The target is exosome complex component CSL4 homolog (exos-1) from Caenorhabditis elegans, a subunit of the RNA exosome, which processes and degrades RNA.

Target sequence: MLAETLVAPGDKVLDAIGEYRMGKGLYEANRRIFASVAGFVNVYGFRDKSDNLVQVIEVRRSEDQLDNELLPFHGAIVTAKVMAVGLRFAKCDIISIGDKVYKKRFSALLPKKKLRPLEPELSEPFKNFVRPNDYILAKVCEDAEIKDKFVLSIAEDELGVVLCRGRFGEPMQKVDWNTVVSTRTGKTEPRKMAKVPQKCTLPTQSVA

The binder is an antibody Fv, numbered sequentially along each chain rather than by an antibody scheme.

Starting design: VH: EVQLVQSGAEVKKPGESLKISCKASGYSFTSYWIGWVRQMPGKGLEWMGIIYPGDSDTNYAGKFKDQVTISADKSISTAYLQWSSLKASDTAMYYCARMYEEYHSYFDYWGQGTLVTVSS VL: DIQMTQSPSSLSASVGDRVTITCRASQDISSYLNWYQQKPGKAPKLLIYAASSLEEGVPSRFSGSGSGTDFTFTISSLQPEDIATYYCQQEWETPHTFGQGTKVEIK

In silico complex, binder last:
């Protein structure tokens, strides 16, 4: 299960499309964006001919998974799931590259020094930026010291968290660049958010 | 075999300085965190702080920041816990422990403890 | 700092009994919880990490479960050598705070 997040037809996905390009499995009504099929929300990015990052949101059914043997490469824009977060590193699984969703996951490492252009101090917790089960838009990098894993960066403003859930499995809504709010509890959490259109969160109507 | 061997028990007076040691063996000293844990008589465990000997990066619990100094000498694979001026309230057992850290952090090997007694 | 509250503070049980200790975090810590055993006069020993992962060499009668704020440690069949104080520890954020401990005794 690529995104592990399910939506049903009629579920609200976004309050407004904003700067996202609308992908498949979505429709607009009353300036809001809804799922048109049952499936998993997927966000992916690519650079257009003018080197602008374009971000696309879609809903994919499980049968739409593609057999994809293209390995993640340096400079690629990928969507990854954060699996675990330590003191200096986060473990991530790369789930898609561009508009292609992998059948298998590729293990990747997100170093703390790749969270911002200026490395955060140890006193600033890694978990203020990303948390387990977050989905991030990231760039594949090279690292001289890390040779057997893919290395990711979210240091660019356009990269970072694109989907996250609160403690009850509810979608979180972006408040600003470094804050999300629970649609269920109203409480805020810090995150490094990707520079994307407002309301890049899943509906709270999903079961826990 | 991973081992952490701490220096012997200490009896001190208030105001004196003290440096206790934790000598590591059986693994790459610079590749794991070392932590210090206090246990006051009859009380539970308190996380004091950690050091990464590879680059001397440190983190202290707030109540211990500026009260103790954690350091390491990688040439002899030894970590230290140090007071510039002891107080009677510093009377406790002090453990060093190796912290495994990749994505989850935990103390997988512990020293035997150093009893520090501070009395007038 | 994240506060860790264990319950009960102490317990007495017979050999063969099922023993359950709970640990509650003051905020969501996902699965970032460890359990340690400290026998009288000894250094602590790691039993469980990541809420439910059993450390190598630890008997299978020990187990852990939970996520978020509520965690459970279980000894399925208490043995005489299990007399100890048990501590939970969160490792979600520094300082990696411990619970106050649960003393387990044999009746």
């Amino acid at each position: 299960m690529l995104a592990e997040t399910l939506v049903a037809p009629g579920d609200k996905v976004l309050d407004a499309i904003g700067e996202y390009r609308m992908g498949k499995g979505l429709y607009e009504a009353n300036r809001r964006i809804f799922a048109s099929v049952a499936g998993f929300v997927n966000v992916y990015g690519f650079r257009d001919k003018s080197d602008n990052l374009v971000q696309v949101i879609e809903v994919r059914r499980s049968e739409d998974q593609l057999d994809n043997e293209l390995l993640p490469f340096h400079g690629a824009i990928v969507t990854a799931k954060v699996m675990a977060v330590g003191l200096r590193f986060a473990k991530c699984d790369i789930i898609s590259i561009g508009d292609k969703v992998y059948k298998k996951r590729f293990s990747a490492l997100l170093p703390k020094k790749k969270l911002r252009p200026l490395e955060p101090e140890l006193s600033e917790p890694f978990k203020n930026f990303v948390r387990p089960n977050d989905y991030i838009l990231a760039k594949v990098c090279e690292d001289a010291e890390i040779k057997d894993k893919f290395v990711l960066s979210i240091a660019e403003d356009e990269l970072g968290v694109v989907l996250c859930r609160g403690r009850f499995g509810e979608p979180m809504q972006k408040v600003d660049w470094n804050t999300v709010v629970s649609t269920r509890t109203g409480k805020t959490e810090p995150r490094k958010m990707a520079k994307v259109p407002q309301k890049c969160t899943l509906p709270t109507q999903s079961v826990a | 075999e991973v081992q952490l061997v701490q220096s012997g028990a200490e009896v001190k007076k208030p105001g004196e300085s003290l440096k206790i040691s934790c000598k590591a063996s059986g693994y790459s000293f610079t590749s794991y965190w070392i932590g210090w844990v206090r246990q006051m008589p009859g009380k539970g465990l308190e996380w004091m702080g950690i050091i990464y000997p590879g680059d001397s990066d440190t983190n202290y619990a707030g109540k211990f920041k500026d009260q103790v100094t954690i350091s390491a000498d990688k040439s002899i694979s030894t970590a230290y816990l140090q007071w510039s001026s002891l107080k009677a309230s510093d009377t406790a057992m002090y453990y060093c422990a190796r912290m495994y850290e990749e994505y989850h952090s935990y103390f997988d090997y512990w020293g035997q403890g150093t009893l520090v007694t501070v009395s007038s | 700092d994240i506060q860790m509250t264990q319950s009960p503070s102490s317990l007495s049980a017979s050999v063969g009994d099922r023993v359950t200790i709970t640990c509650r975090a003051s905020q969501d810590i996902s699965s970032y919880l460890n359990w340690y055993q400290q026998k009288p006069g000894k250094a602590p020993k790691l039993l469980i990490y990541a809420a439910s992962s059993l450390e190598e060499g630890v008997p299978s009668r020990f187990s852990g479960s939970g996520s978020g704020t509520d965690f459970t440690f279980t000894i399925s069949s208490l043995q005489p050598e299990d007399i100890a104080t048990y501590y939970c520890q969160q490792e979600w954020e520094t300082p990696h705070t411990f619970g106050q401990g649960t003393k387990v005794e044999i009746k």

The site centres on a target loop, G86, L87 and R88, and the strands on either side. At the start, heavy-chain W33 and E101 lie against target L87, while heavy-chain Y52, D55 and D57 gather around target R88, the aspartates forming salt bridges. Heavy-chain Y103 rests on the strands, and heavy-chain E102 pairs with target K149. Light-chain Y32 and W92 both reach target K127 and P132.

Every structure and every verdict on binding here comes from computation, not from experiment.

## Design 1: heavy-chain 59, light-chain 92

With heavy-chain N59->W and light-chain W92->Y, the design comes out behind the start in the prediction. N59, in CDR-H2, has no consistent partner, whereas the tryptophan reaches target S123, E124 and P125. In CDR-L3, the smaller tyrosine keeps its packing and backbone hydrogen bond with target K127 but gives up R131 and P132. Light-chain Y32 also loses its hold on target V85. These losses may outweigh the new surface, though the two swaps cannot be separated. The start remains the working design.

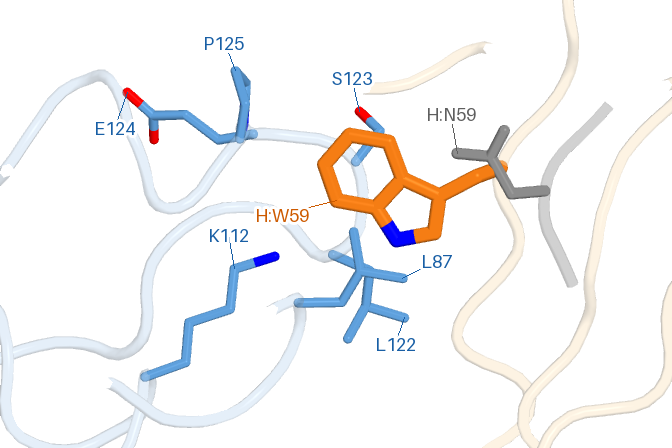
Heavy-chain N59->W near target S123, E124 and P125, with the old side chain gray, the new one orange and target residues blue. Here and below, any dashes link polar atoms that lie close in one sampled model; the discussion ignores those that don't recur across predictions.

## Design 2: heavy-chain 99, light-chain 92

Heavy-chain M99->F is paired with light-chain W92->Y, and predicted affinity increases. The CDR-H3 methionine only grazes target L87, while phenylalanine packs against it, offering a flat nonpolar face to the leucine. The pose shifts: heavy-chain I50 and N59 also meet target L87, light-chain Y92 lies on target A84 and P132, and light-chain Y32 leaves target V85.

Better burial of the leucine is a plausible reason for the gain. The light-chain swap also appears in design 1, which points toward F99 without isolating it. Both swaps enter the working design.

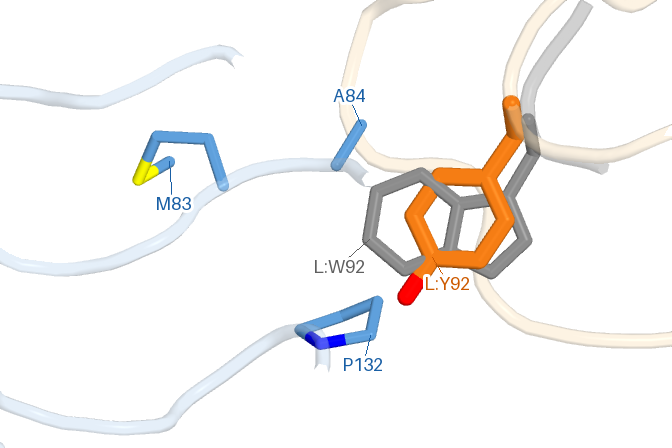
Light-chain W92->Y beside target M83, A84 and P132, with the old binder laid onto the new pose.

## Design 3: light-chain 32

Light-chain Y32->H makes the design far less likely to bind, by the model. In the working design, this CDR-L1 tyrosine spans target M83, A84 and K91. With histidine, the binder cannot be placed reliably. The smaller, more polar ring probably covers this stretch of strand less well. Y32 stays.

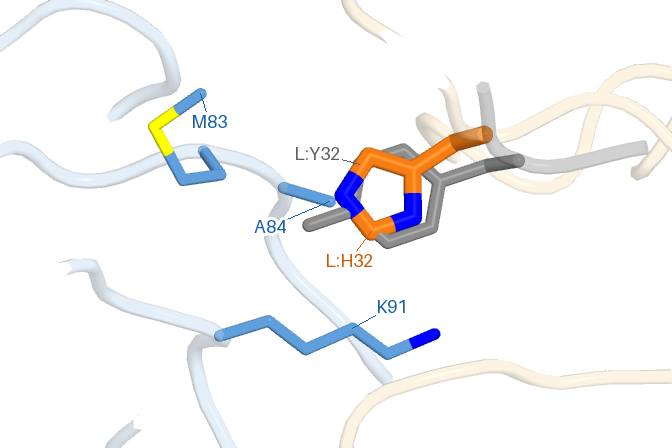
Light-chain Y32->H with target M83, A84 and K91.

## Design 4: heavy-chain 103

Heavy-chain Y103->W is predicted to be severely damaging. The CDR-H3 tyrosine sits among target K91, S107, L109 and K149 and hydrogen-bonds to target D93. The tryptophan version yields no dependable pose. Tryptophan is bulkier and lacks the hydroxyl, so it may spoil both the fit and the hydrogen bond. The swap is dropped.

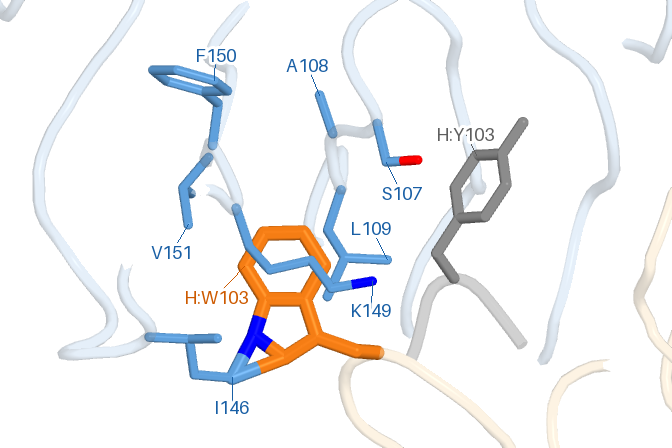
Heavy-chain Y103->W among target S107, L109 and K149.

## Design 5: heavy-chain 105

After heavy-chain S105->A, the modelled interface deteriorates sharply. This CDR-H3 serine hydrogen-bonds to target K91, and with alanine the binder's position becomes uncertain. Only a hydroxyl is removed, which suggests that the lysine needs a polar partner when the binder covers it. The working design keeps S105.

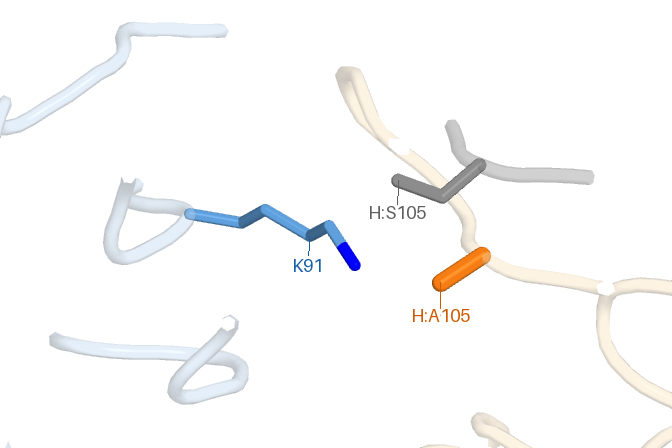
Heavy-chain S105->A next to target K91.

## Design 6: heavy-chain 104

Heavy-chain H104->Y comes out ahead of the working design in the prediction. At this CDR-H3 position, histidine and tyrosine alike only brush target K91, so the contacts do not explain the gain. Tyrosine might steady the loop between heavy-chain Y103 and S105, but that is conjecture. Y104 is carried forward.

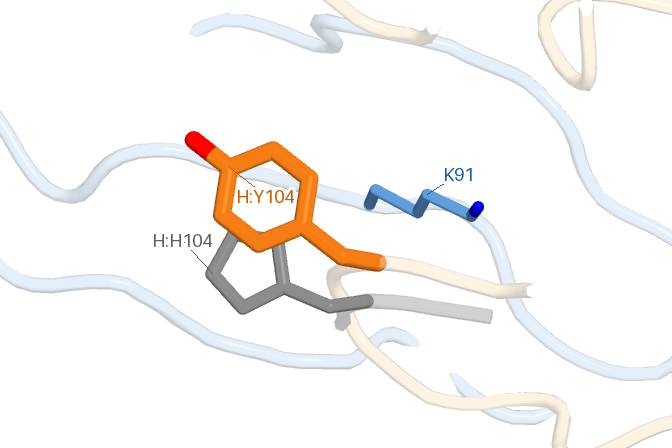
Heavy-chain H104->Y near target K91.

## Design 7: heavy-chain 50

With heavy-chain I50->E, predicted affinity decreases steeply. The CDR-H2 isoleucine forms part of the nonpolar surround of target L87, and glutamate leaves no trustworthy pose. A carboxylate is costly to pull out of water, and a leucine side chain offers nothing to pair with it, which likely accounts for the loss. I50 is retained.

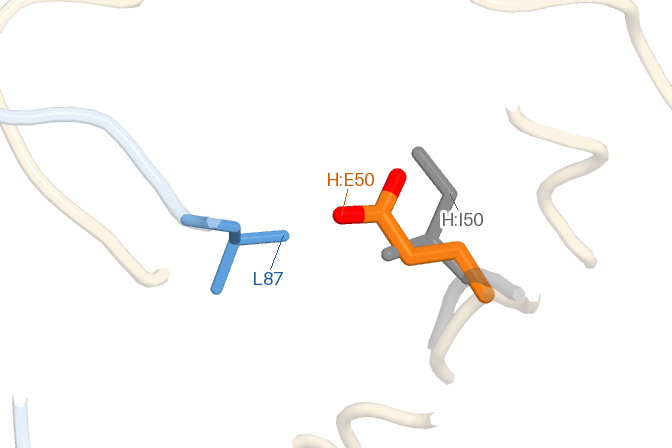
Heavy-chain I50->E and target L87, with the old binder laid onto the new pose.

## Design 8: heavy-chain 103, light-chain 96

Heavy-chain Y103->V and light-chain H96->W together come out far behind in the prediction. Valine preserves the backbone hydrogen bond to target K91 and touches target K149, but loses the packing against target K91 and S107 and the hydrogen bond to target D93. In CDR-L3, tryptophan covers target G86 and L87, where histidine hardly reaches the leucine.

Heavy-chain D55 also trades its salt bridge with target R88 for one with K113, and heavy-chain D57 picks up target K112. The missing tyrosine is a likely cause given design 4, although the bulky tryptophan may contribute. Neither swap is kept.

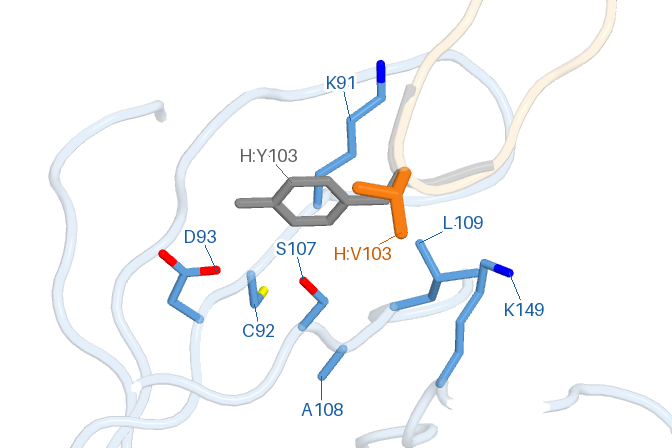
Heavy-chain Y103->V with target K91, D93, S107 and K149.

## Design 9: heavy-chain 99

Heavy-chain F99->Q leaves the design much less likely to bind, by the model. Phenylalanine lies against target L87, while the glutamine version has no reliable placement. A flexible polar amide seems a poor substitute for a ring beside this leucine, echoing design 7. The working design is unchanged.

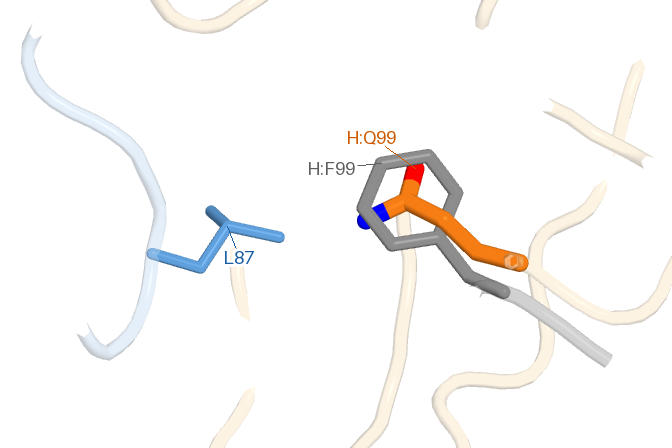
Heavy-chain F99->Q beside target L87.

## Design 10: heavy-chain 103

With heavy-chain Y103->H, the modelled interface deteriorates greatly. The binder adopts a different pose, in which histidine rests on target P132 instead of the tyrosine's partners, target K91, D93 and S107. The shorter ring probably cannot pack there and reach the aspartate at the same time. Y103 stays.

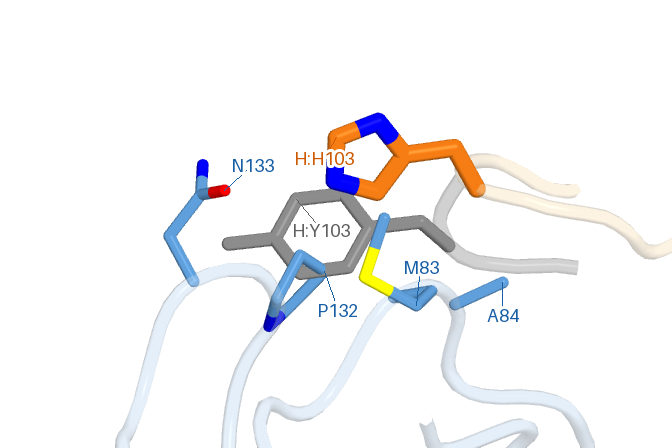
Heavy-chain Y103->H near target M83, A84, P132 and N133, with the old binder laid onto the new pose.

## Design 11: heavy-chain 102, light-chain 96

Combining heavy-chain E102->N with light-chain H96->Y is predicted to be advantageous. In CDR-H3, the glutamate leans on target L109, whereas asparagine hydrogen-bonds to target D148. A neutral amide can donate a hydrogen bond to an aspartate that another acid would repel. In CDR-L3, tyrosine turns a glancing contact with target L87 into real packing. Either change, or both, could supply the gain, and both join the working design.

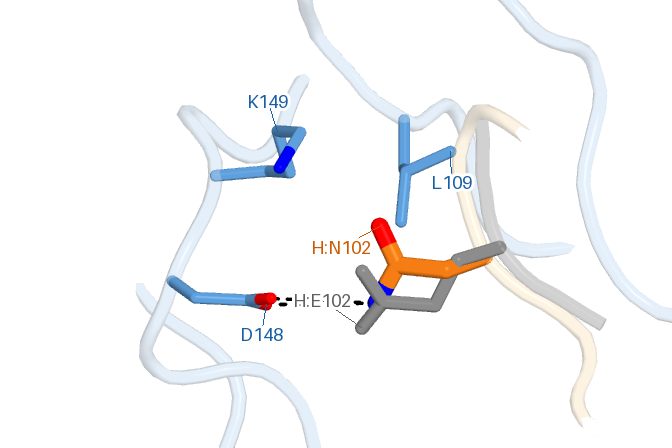
Heavy-chain E102->N with target L109, D148 and K149.

## Design 12: heavy-chain 55, light-chain 96

Heavy-chain D55->T comes with the reversal light-chain Y96->H, and predicted affinity decreases sharply. No credible pose emerges. Threonine lacks the charge behind the CDR-H2 salt bridge to target R88, and histidine replaces a ring that packs against target L87. Earlier working designs hold a pose with light-chain H96, so the lost charge is the stronger suspect, though it is not tested alone. Both swaps are discarded.

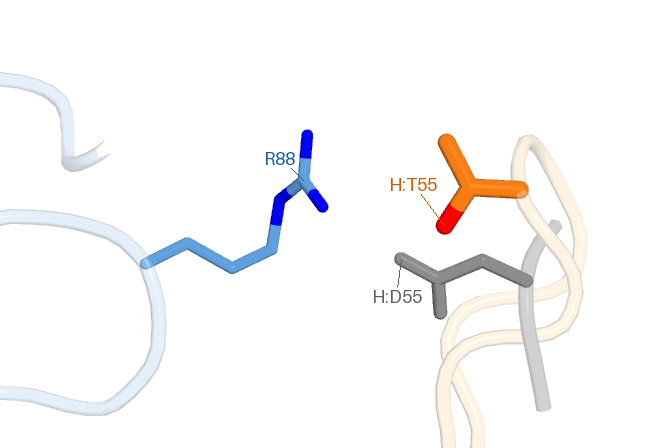
Heavy-chain D55->T next to target R88.

## Design 13: light-chain 30 and 94

Light-chain S30->I and T94->I are predicted to be tolerated, leaving the design about level with the working design. In CDR-L1, isoleucine packs against target M83, which serine scarcely meets. In CDR-L3, isoleucine contacts target L87, as threonine already does. Heavy-chain D55 gains a contact with target L122 and heavy-chain E101 a hydrogen bond to the backbone of target F89, but heavy-chain N59 loses target L87. The added nonpolar surface brings no clear net benefit, so neither swap is adopted.

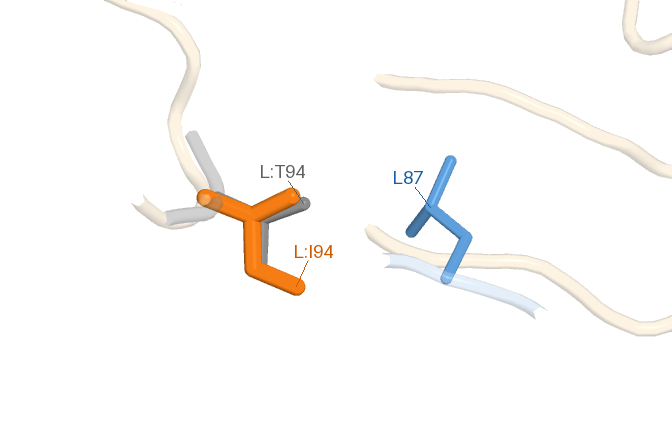
Light-chain T94->I beside target L87.

## Design 14: heavy-chain 103 and 105

Heavy-chain Y103->H with S105->D is predicted to be strongly damaging. Aspartate replaces the serine's hydrogen bond to target K91 with a salt bridge, and heavy-chain E101 pairs with that lysine too. However, light-chain E91 loses its own salt bridge to it, and light-chain Y32 no longer packs against it. Histidine only skims the tyrosine's site and makes no hydrogen bond to target D93. Rearranged charge pairs apparently cannot make up for the tyrosine, though the effect of D105 alone is unknown. The working design stands.

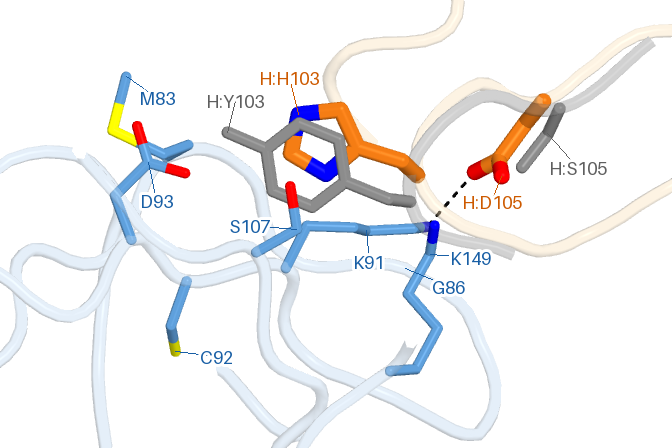
Heavy-chain Y103->H and S105->D with target K91, D93, S107 and K149.

## Design 15: heavy-chain 99

Heavy-chain F99->T comes out far behind in the prediction. The phenylalanine's contact with target L87 disappears, threonine finds no lasting partner, and the binder takes a different pose. The short, branched side chain probably cannot reach the leucine. F99 is retained.

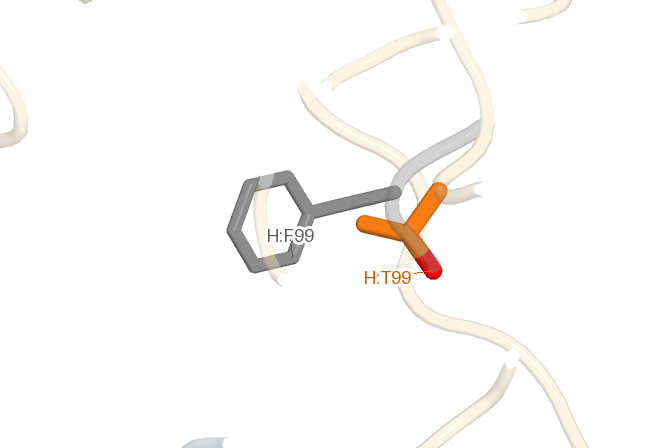
Heavy-chain F99->T with the old binder laid onto the new pose and no target residue close enough to draw.

## The final design and the target's preferences

The best overall is design 11, which comes out far ahead of the start in the prediction and has a confidently modelled interface. It carries heavy-chain M99->F, E102->N and H104->Y, with light-chain W92->Y and H96->Y.

Final design: VH: EVQLVQSGAEVKKPGESLKISCKASGYSFTSYWIGWVRQMPGKGLEWMGIIYPGDSDTNYAGKFKDQVTISADKSISTAYLQWSSLKASDTAMYYCARFYENYYSYFDYWGQGTLVTVSS VL: DIQMTQSPSSLSASVGDRVTITCRASQDISSYLNWYQQKPGKAPKLLIYAASSLEEGVPSRFSGSGSGTDFTFTISSLQPEDIATYYCQQEYETPYTFGQGTKVEIK

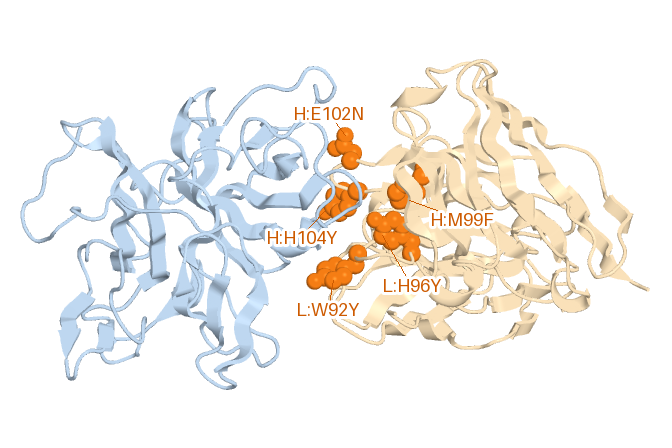
The whole final complex, with the target pale blue, the binder pale orange and side chains that differ from the start as orange spheres.

The predictions favor a largely nonpolar, aromatic enclosure for target L87, built from heavy-chain W33, I50 and F99 and light-chain Y96, with heavy-chain N59 and light-chain T94 also touching. Beside it, they favor keeping an acid at heavy-chain 55 for target R88, while heavy-chain Y52 packs against the arginine and heavy-chain E101 hydrogen-bonds to the target loop's backbone.

On the strands, they favor tyrosine at heavy-chain 103, which both packs against target K91 and hydrogen-bonds to target D93. The same lysine is held by a hydroxyl at heavy-chain 105, an acid at light-chain 91 and a tyrosine at light-chain 32. Tyrosine is also preferred to histidine at heavy-chain 104, for unclear reasons. An amide at heavy-chain 102 appears to suit target D148, though it is tested only in a pair.

By the model, the things to avoid are charged or small polar side chains at heavy-chain 50 and 99, tryptophan, histidine or valine at heavy-chain 103, alanine at heavy-chain 105, and histidine at light-chain 32. In these designs, contacts added at the rim do not make up for losses around target L87, R88 and K91.